# Nanobody design against an Actinomycetes aldo/keto reductase

The target was an aldo/keto reductase from Actinomycetes.

Target sequence: MDQDLTTTRTAEPVLGAMYFGTRADDALSFDLLDAFVDQGGRWIDTANCYAFWEDPSGVGGQSERVLGRWFAARPGMRERVRLATKVRHQPLVPHEWPSSAEGLSAEAIERGFAASLDRLGLDSVDLLWAHAEDRSVPLDETVAAFGELVADGRAGRLGASNHAAWRVEQARAIAREQGVEPWTAVQLRYSYVVPRPGVTLPEGGHVHAERDHSTTRARRASTCGRTRPC

Starting nanobody (VHH), numbered sequentially along the chain: QVQLVESGGGSVQAGGSLRLSCAASGVTDGIRIMGWFRQAPGKQREFVAAIYVESGKTYYADSVKGRFTITRDNAKNTMYLQMDSLKPEDTAVYYCNARAIEDPLYTESYWGQGTQVTVSS

Predicted starting complex, target first:
């Protein structure tokens, strides 16, 4: 579609919701969400595992629950925004990660995503990410499971986070062979609405356009991937 | 940009058959998936069946597998739902659905007005 585009569409800002419900309470989270939408923002990014490492329960879901309460408190808001979430990293046993992470089997995807929809209070999301690779599962099983979610309307588009490029291309080839929705490999460009340094606000997003923010996350994320997903 | 019109609903006794049709018009070249959903009184809308436009691959809710068949006539931009062995619990308003490319990051969902199916015991 965008052959000649100096496009701002592919660089739309995305509000990362990683720390909603942990570092940010509902009042702050709602203020940030409202302000983002009031300024024309549309894309909101969360994940089922956000943010188990910040909660005494040792399991995720806090971010999605805050978003669910926000949607319930703002009738009509679901139609004004585009929502992305992710599955793969949810600890199945409290405090045990990555050893108990849910993975990307068909059963894990179905169960994990159903739980996400329940926490969000929604029947669908606009974009669903495979949050990271799961090489213990045949890729054709993973692709088929995501394809079913698109076919029955629970997900709009599909993406891959923290995958090698060749794995994404392999998944796309498998989807074509299966006749289902391919992982688009569309990378969302992320910009965070961060008022100023030093405020305990949610940080997040997947970034190829946020290099300064990524550098900051890299220093704080020296344990990221060892003790928590990014 | 996409308009969907359902037809073929009606009343039938348990064990009978009905065939629903959904004609798509307007800007239809972006449609990737067509499907049927249904909503019984006091219940949430639920998925029934879907078909990928390009591949023809079909999906069915467990409650209708083996009884319902979704097909599509590409030349007419029309989708069909053959409903056999109907049960009273299939009673619902049936909605045609189409999912179309709206932009690189978003697929737009379009709905028809619905057609009533009533299955009497």
């Amino acid at each position: 579609m965008d052959q000649d585009l100096t496009t701002t569409r592919t660089a739309e800002p995305v509000l990362g919701a990683m720390y909603f419900g942990t570092r940010a309470d509902d009042a702050l989270s709602f203020d940030l969400l409202d302000a983002f939408v009031d300024q024309g923002g549309r894309w909101i990014d969360t994940a089922n595992c956000y943010a188990f490492w910040e909660d005494p329960s040792g399991v995720g879901g806090q971010s999605e629950r805050v978003l669910g309460r926000w949607f319930a408190a703002r009738p009509g808001m679901r139609e004004r925004v585009r929502l992305a979430t992710k599955v793969r990293h949810q600890p199945l046993v409290p405090h045990e990660w990555p050893s108990s992470a849910e993975g990307l089997s068909a059963e894990a995807i179905e169960r994990g995503f159903a739980a996400s929809l329940d926490r969000l209070g929604l029947d669908s999301v606009d974009l669903l990410w495979a949050h990271a690779e799961d090489r213990s599962v045949p890729l054709d099983e993973t692709v088929a499971a995501f394809g079913e979610l698109v076919a029955d309307g629970r997900a709009g588009r599909l993406g891959a986070s923290n995958h090698a490029a060749w794995r994404v291309e392999q998944a796309r080839a498998i989807a074509r062979e299966q006749g289902v929705e391919p992982w688009t490999a569309v990378q969302l460009r992320y910009s965070y609405v961060v008022p100023r340094p030093g405020v305990t606000l949610p940080e997040g997003g997947h970034v190829h356009a946020e290099r300064d923010h990524s550098t900051t996350r890299a220093r704080r994320a020296s344990t990221c991937g060892r003790t928590r997903p990014c | 940009q996409v308009q969907l019109v359902e037809s073929g609903g009606g009343s039938v006794q348990a064990g009978g058959s009905l065939r629903l049709s959904c004609a798509a018009s307007g800007v239809t070249d972006g449609i990737r998936i067509m499907g049927w959903f249904r909503q019984a009184p006091g219940k949430q809308r639920e998925f029934v069946a879907a078909i990928y436009v390009e591949s023809g691959k079909t999906y069915y809710a467990d409650s209708v597998k083996g009884r319902f068949t979704i097909t599509r006539d590409n030349a007419k931009n029309t989708m069909y739902l053959q409903m056999d062995s109907l049960k009273p619990e299939d009673t619902a308003v049936y909605y045609c659905n189409a999912r179309a490319i709206e932009d690189p990051l978003y697929t737009e969902s379009y709905w028809g007005q619905g057609t009533q199916v009533t299955v009497s015991s």

All structures and binding outcomes here are computational predictions, and none was measured.

## CDR3 along the target surface

L105Y, in the nanobody's CDR3, was predicted to improve binding. The leucine had rested against target W43. Tyrosine lay against A185 and L188 instead and hydrogen-bonded to the V186 backbone, suggesting that a longer side chain with a polar tip could reach more of this surface. Nearby, binder P104 moved its backbone hydrogen bond from target R157 to T184, while binder T107 came against R157. This candidate became the parent.

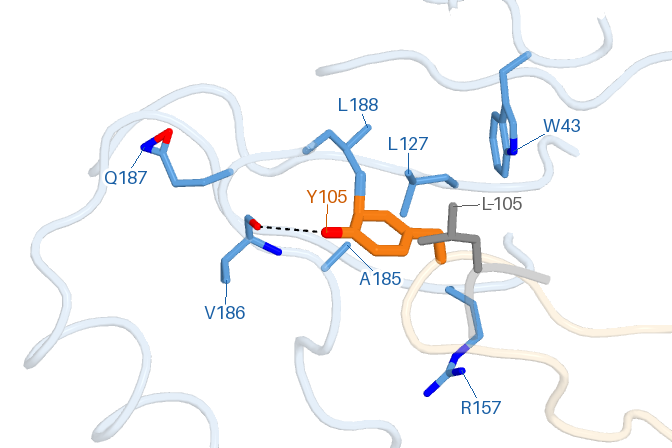
L105Y near target W43, A185, V186 and L188, with the old side chain gray, the new one orange and target residues blue. Dashes in these pictures mark polar contacts in a single prediction; the text counts only contacts that most of the models share.

R99W, also in CDR3, ranked far lower than the parent. Arginine had donated hydrogen bonds to the backbone of target helix residues V150 and A151, whereas the tryptophan candidate could not be placed reliably on the target. A rigid, bulky ring probably could not reproduce those bonds. R99 stayed.

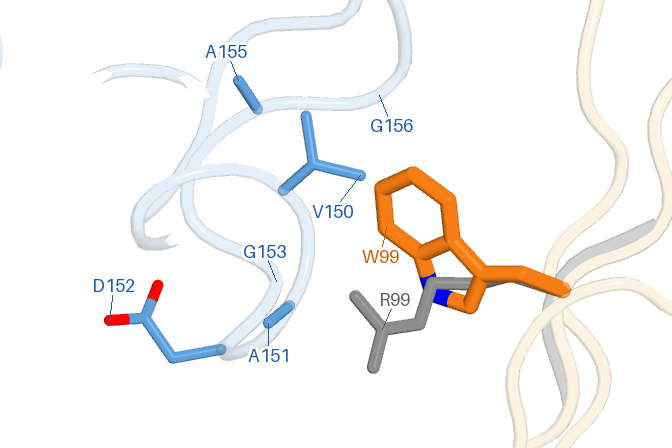
R99W laid onto the parent's pose, beside target V150, A151 and D152.

With P104E, predicted affinity increased. Glutamate kept proline's contact and backbone hydrogen bond with target T184 and formed no salt bridge. Elsewhere, binder Y105 gained contact with target W43, and binder T107 lost contact with G156. Removing proline's backbone constraint may have let the loop settle better, though the contacts at position 104 did not explain the gain. The edit was carried forward.

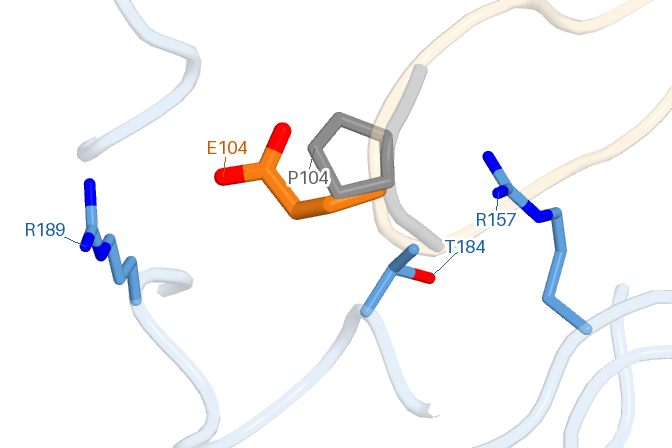
P104E with target R157, T184 and R189.

## The helix around A151 and the region near R9

Y52F, in CDR2, left predicted binding essentially unchanged. Phenylalanine preserved the ring's contacts with target A151, V180 and E181 but gave up tyrosine's hydrogen bonds to the G147 and E181 backbone. Those bonds apparently added little net benefit, perhaps because the hydroxyl had to shed water to make them. The parent kept Y52.

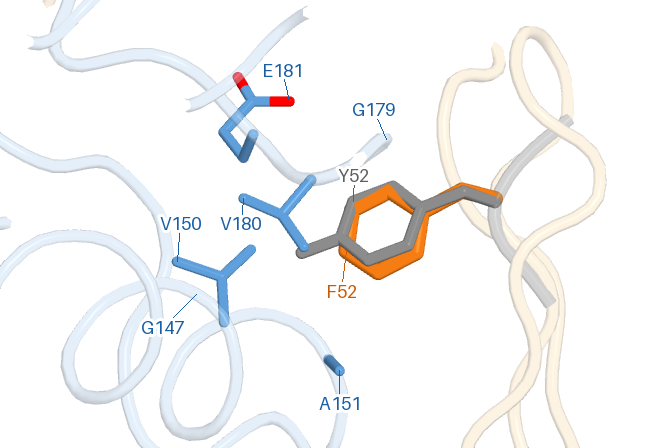
Y52F among target G147, A151, V180 and E181.

The CDR3 edit D103M was predicted to destabilize the complex greatly. Aspartate had formed a salt bridge with target R9 and a backbone hydrogen bond with R157, while methionine made no lasting contact. Binder E104 also lost its hold on target T184, and Y105 its contact with W43. This suggested that the aspartate anchored the neighboring stretch of loop, and it was retained.

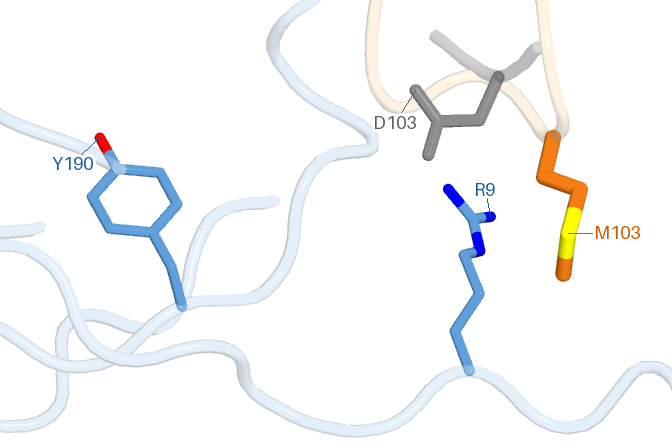
D103M with target R9 and Y190.

Predicted binding was far weaker with I33E, in CDR1. Isoleucine had sat against target V150, and with glutamate the model found no dependable binding arrangement. Burying a charge against this nonpolar part of the helix, close to the acidic D152, was a likely cause. The edit was dropped.

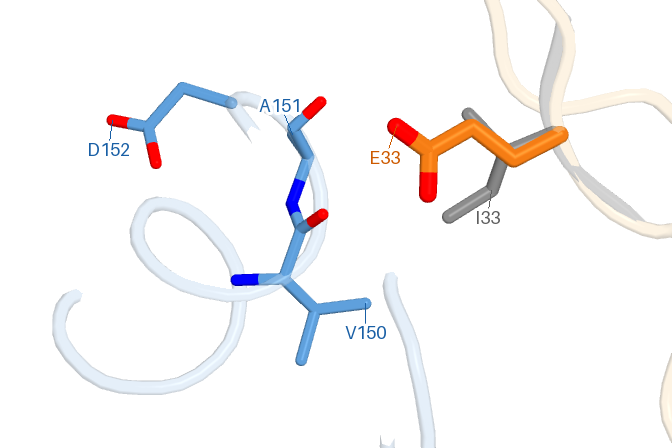
I33E superimposed on the parent's pose, next to target V150, A151 and D152.

## CDR3 side chains and the CDR2 edge

E104D ranked level with the parent. The shorter aspartate kept both the contact and the backbone hydrogen bond with target T184. Side-chain length thus seemed to matter little between these acidic residues, consistent with an interaction made partly through the main chain. E104 remained.

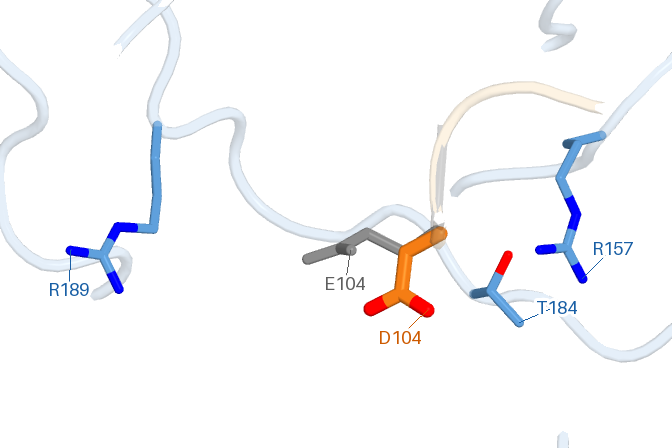
E104D beside target R157, T184 and R189.

Y106H, further along CDR3, was predicted to impair binding. Tyrosine had spanned target W43, R82 and D126, but histidine reached only R82. The smaller ring probably covered too little of this mixed aromatic and charged patch, and it was not adopted.

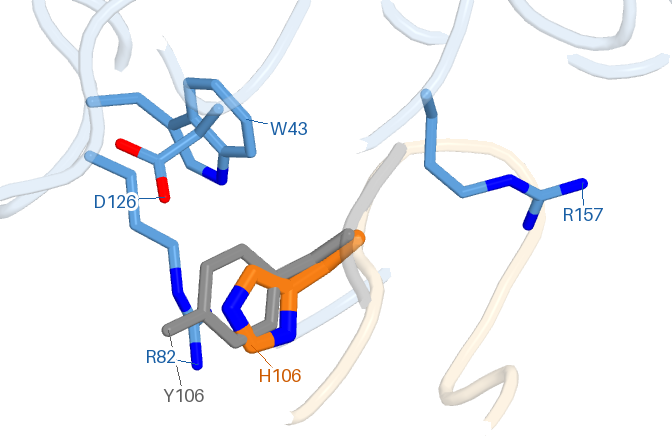
Y106H facing target W43, R82 and D126.

K57R, in CDR2, made no appreciable difference to predicted affinity. The parent's lysine lay against target V180. Arginine kept that contact and added a hydrogen bond to the Q178 backbone, which may have been too exposed to water to help. The parent was unchanged.

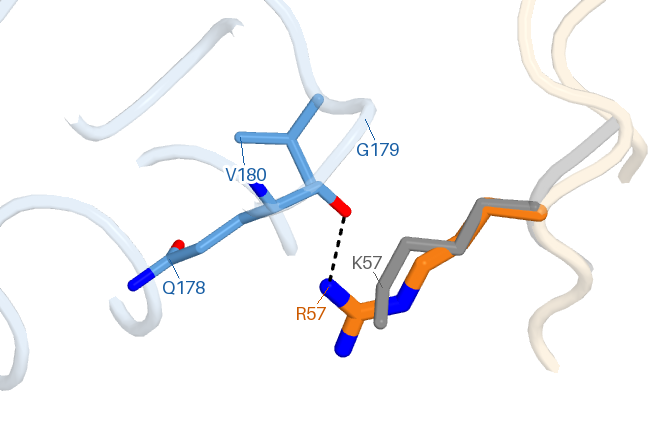
K57R alongside target Q178, G179 and V180.

Predicted affinity decreased with R99K. Lysine preserved the positive charge, yet it lost the hydrogen bonds to the target's V150 and A151 backbone and only grazed G153. Together with the tryptophan result, this implied that the site depended on the reach and hydrogen-bonding geometry of arginine's guanidinium group. R99 was again kept.

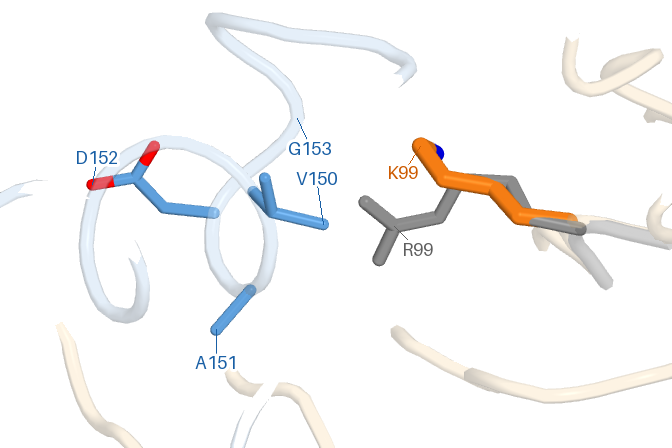
R99K near target V150, A151 and G153.

The Y106R candidate ranked lower. Arginine retained contact with target W43 and R82, lost D126 and formed a salt bridge with E12, but it placed positive charge close to R9, R42 and R82. Binder T107 gained a backbone hydrogen bond to target R82 and contact with G156, and binder E108 paired with R82. Repulsion and the loss of tyrosine's broad ring plausibly outweighed these additions, so Y106 stayed.

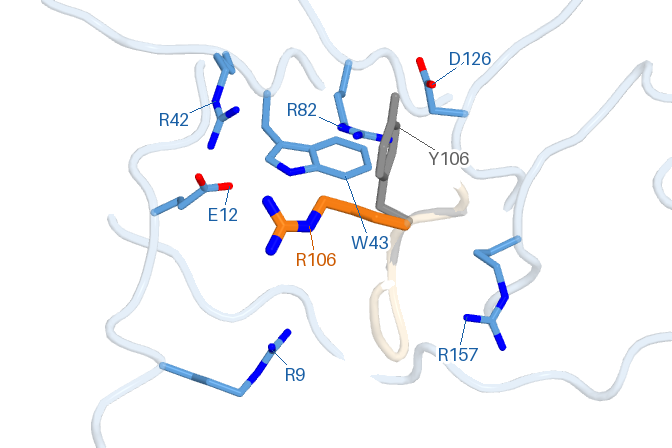
Y106R amid target R9, E12, R42, W43, R82 and D126.

D103L was predicted to impair binding severely. Like methionine, leucine lost the bonds to target R9 and R157 and found no persistent partner. The contacts of binder E104 with T184 and Y105 with W43 disappeared again, and a new salt bridge from binder E108 to target R82 did not compensate. Both nonpolar replacements pointed to a need for aspartate's charge, and D103 was kept.

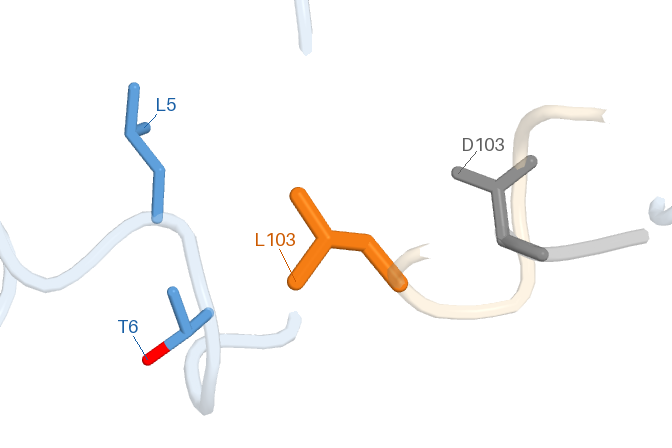
D103L with target L5 and T6, the parent binder laid onto the new pose.

## CDR1 at the helix and CDR3 beside W43

I33V was predicted to stabilize the complex. Where isoleucine had touched target V150, valine touched A151. Binder A50 also gained contact with A151 and Y52 with V150, although Y105 lost a hydrogen bond to the target's Q187 backbone. Unlike glutamate, valine kept the site nonpolar, and its smaller size may have let CDR2 sit closer to the helix. This candidate became the parent.

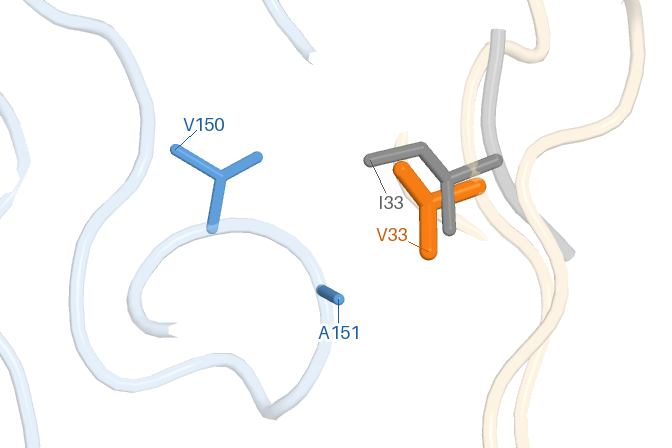
I33V against target V150 and A151.

With Y105W, predicted binding was about as strong as the parent's. Tryptophan kept tyrosine's contacts with target W43 and A185 and extended to L127 and W129. The contacts did not explain why the added coverage brought no gain, but either large aromatic ring appeared to suit the site. Y105 was retained.

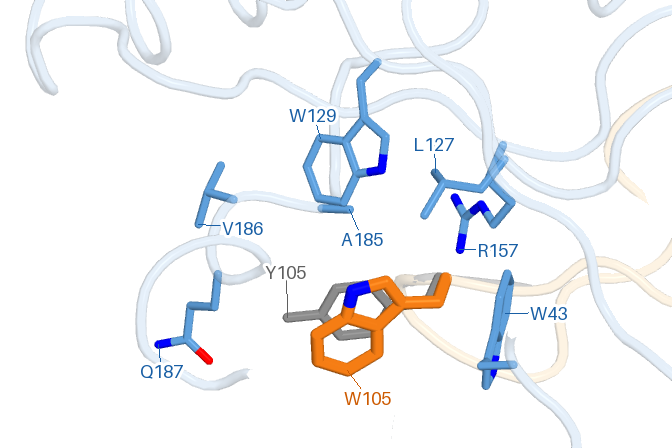
Y105W with target W43, L127, W129 and A185.

## The assembled interface

The best design was I33V+P104E+L105Y. It ranked far higher than the starting nanobody, and its interface was predicted with confidence.

Final sequence: QVQLVESGGGSVQAGGSLRLSCAASGVTDGIRVMGWFRQAPGKQREFVAAIYVESGKTYYADSVKGRFTITRDNAKNTMYLQMDSLKPEDTAVYYCNARAIEDEYYTESYWGQGTQVTVSS

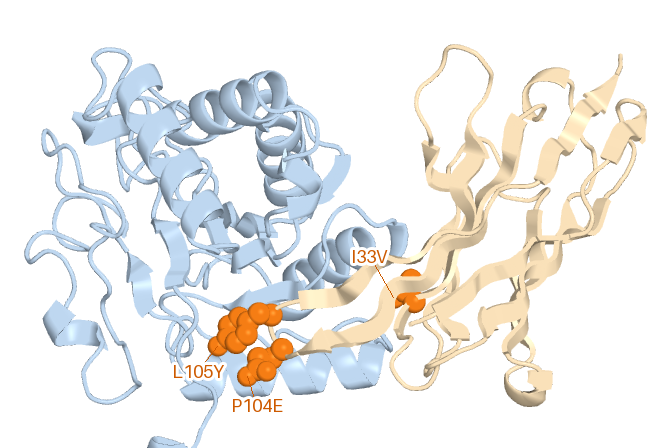
The whole final complex, with the target pale blue, the binder pale orange and the side chains that differ from the start as orange spheres.

At the target's V150/A151 helix, the predictions favored arginine at binder position 99 to bond with the backbone, and a compact nonpolar residue at 33, with valine ahead of isoleucine. Along CDR3, they favored aspartate at 103 to pair with target R9, glutamate or aspartate over proline at 104, tyrosine or tryptophan at 105 by W43 and A185, and tyrosine at 106 across W43, R82 and D126. CDR2 was more tolerant, accepting tyrosine or phenylalanine at 52 and lysine or arginine at 57.

The changes to avoid, by these predictions, were above all a negative charge at 33, tryptophan at 99 and a nonpolar residue at 103. Lysine at 99 and histidine or arginine at 106 carried smaller but clear penalties.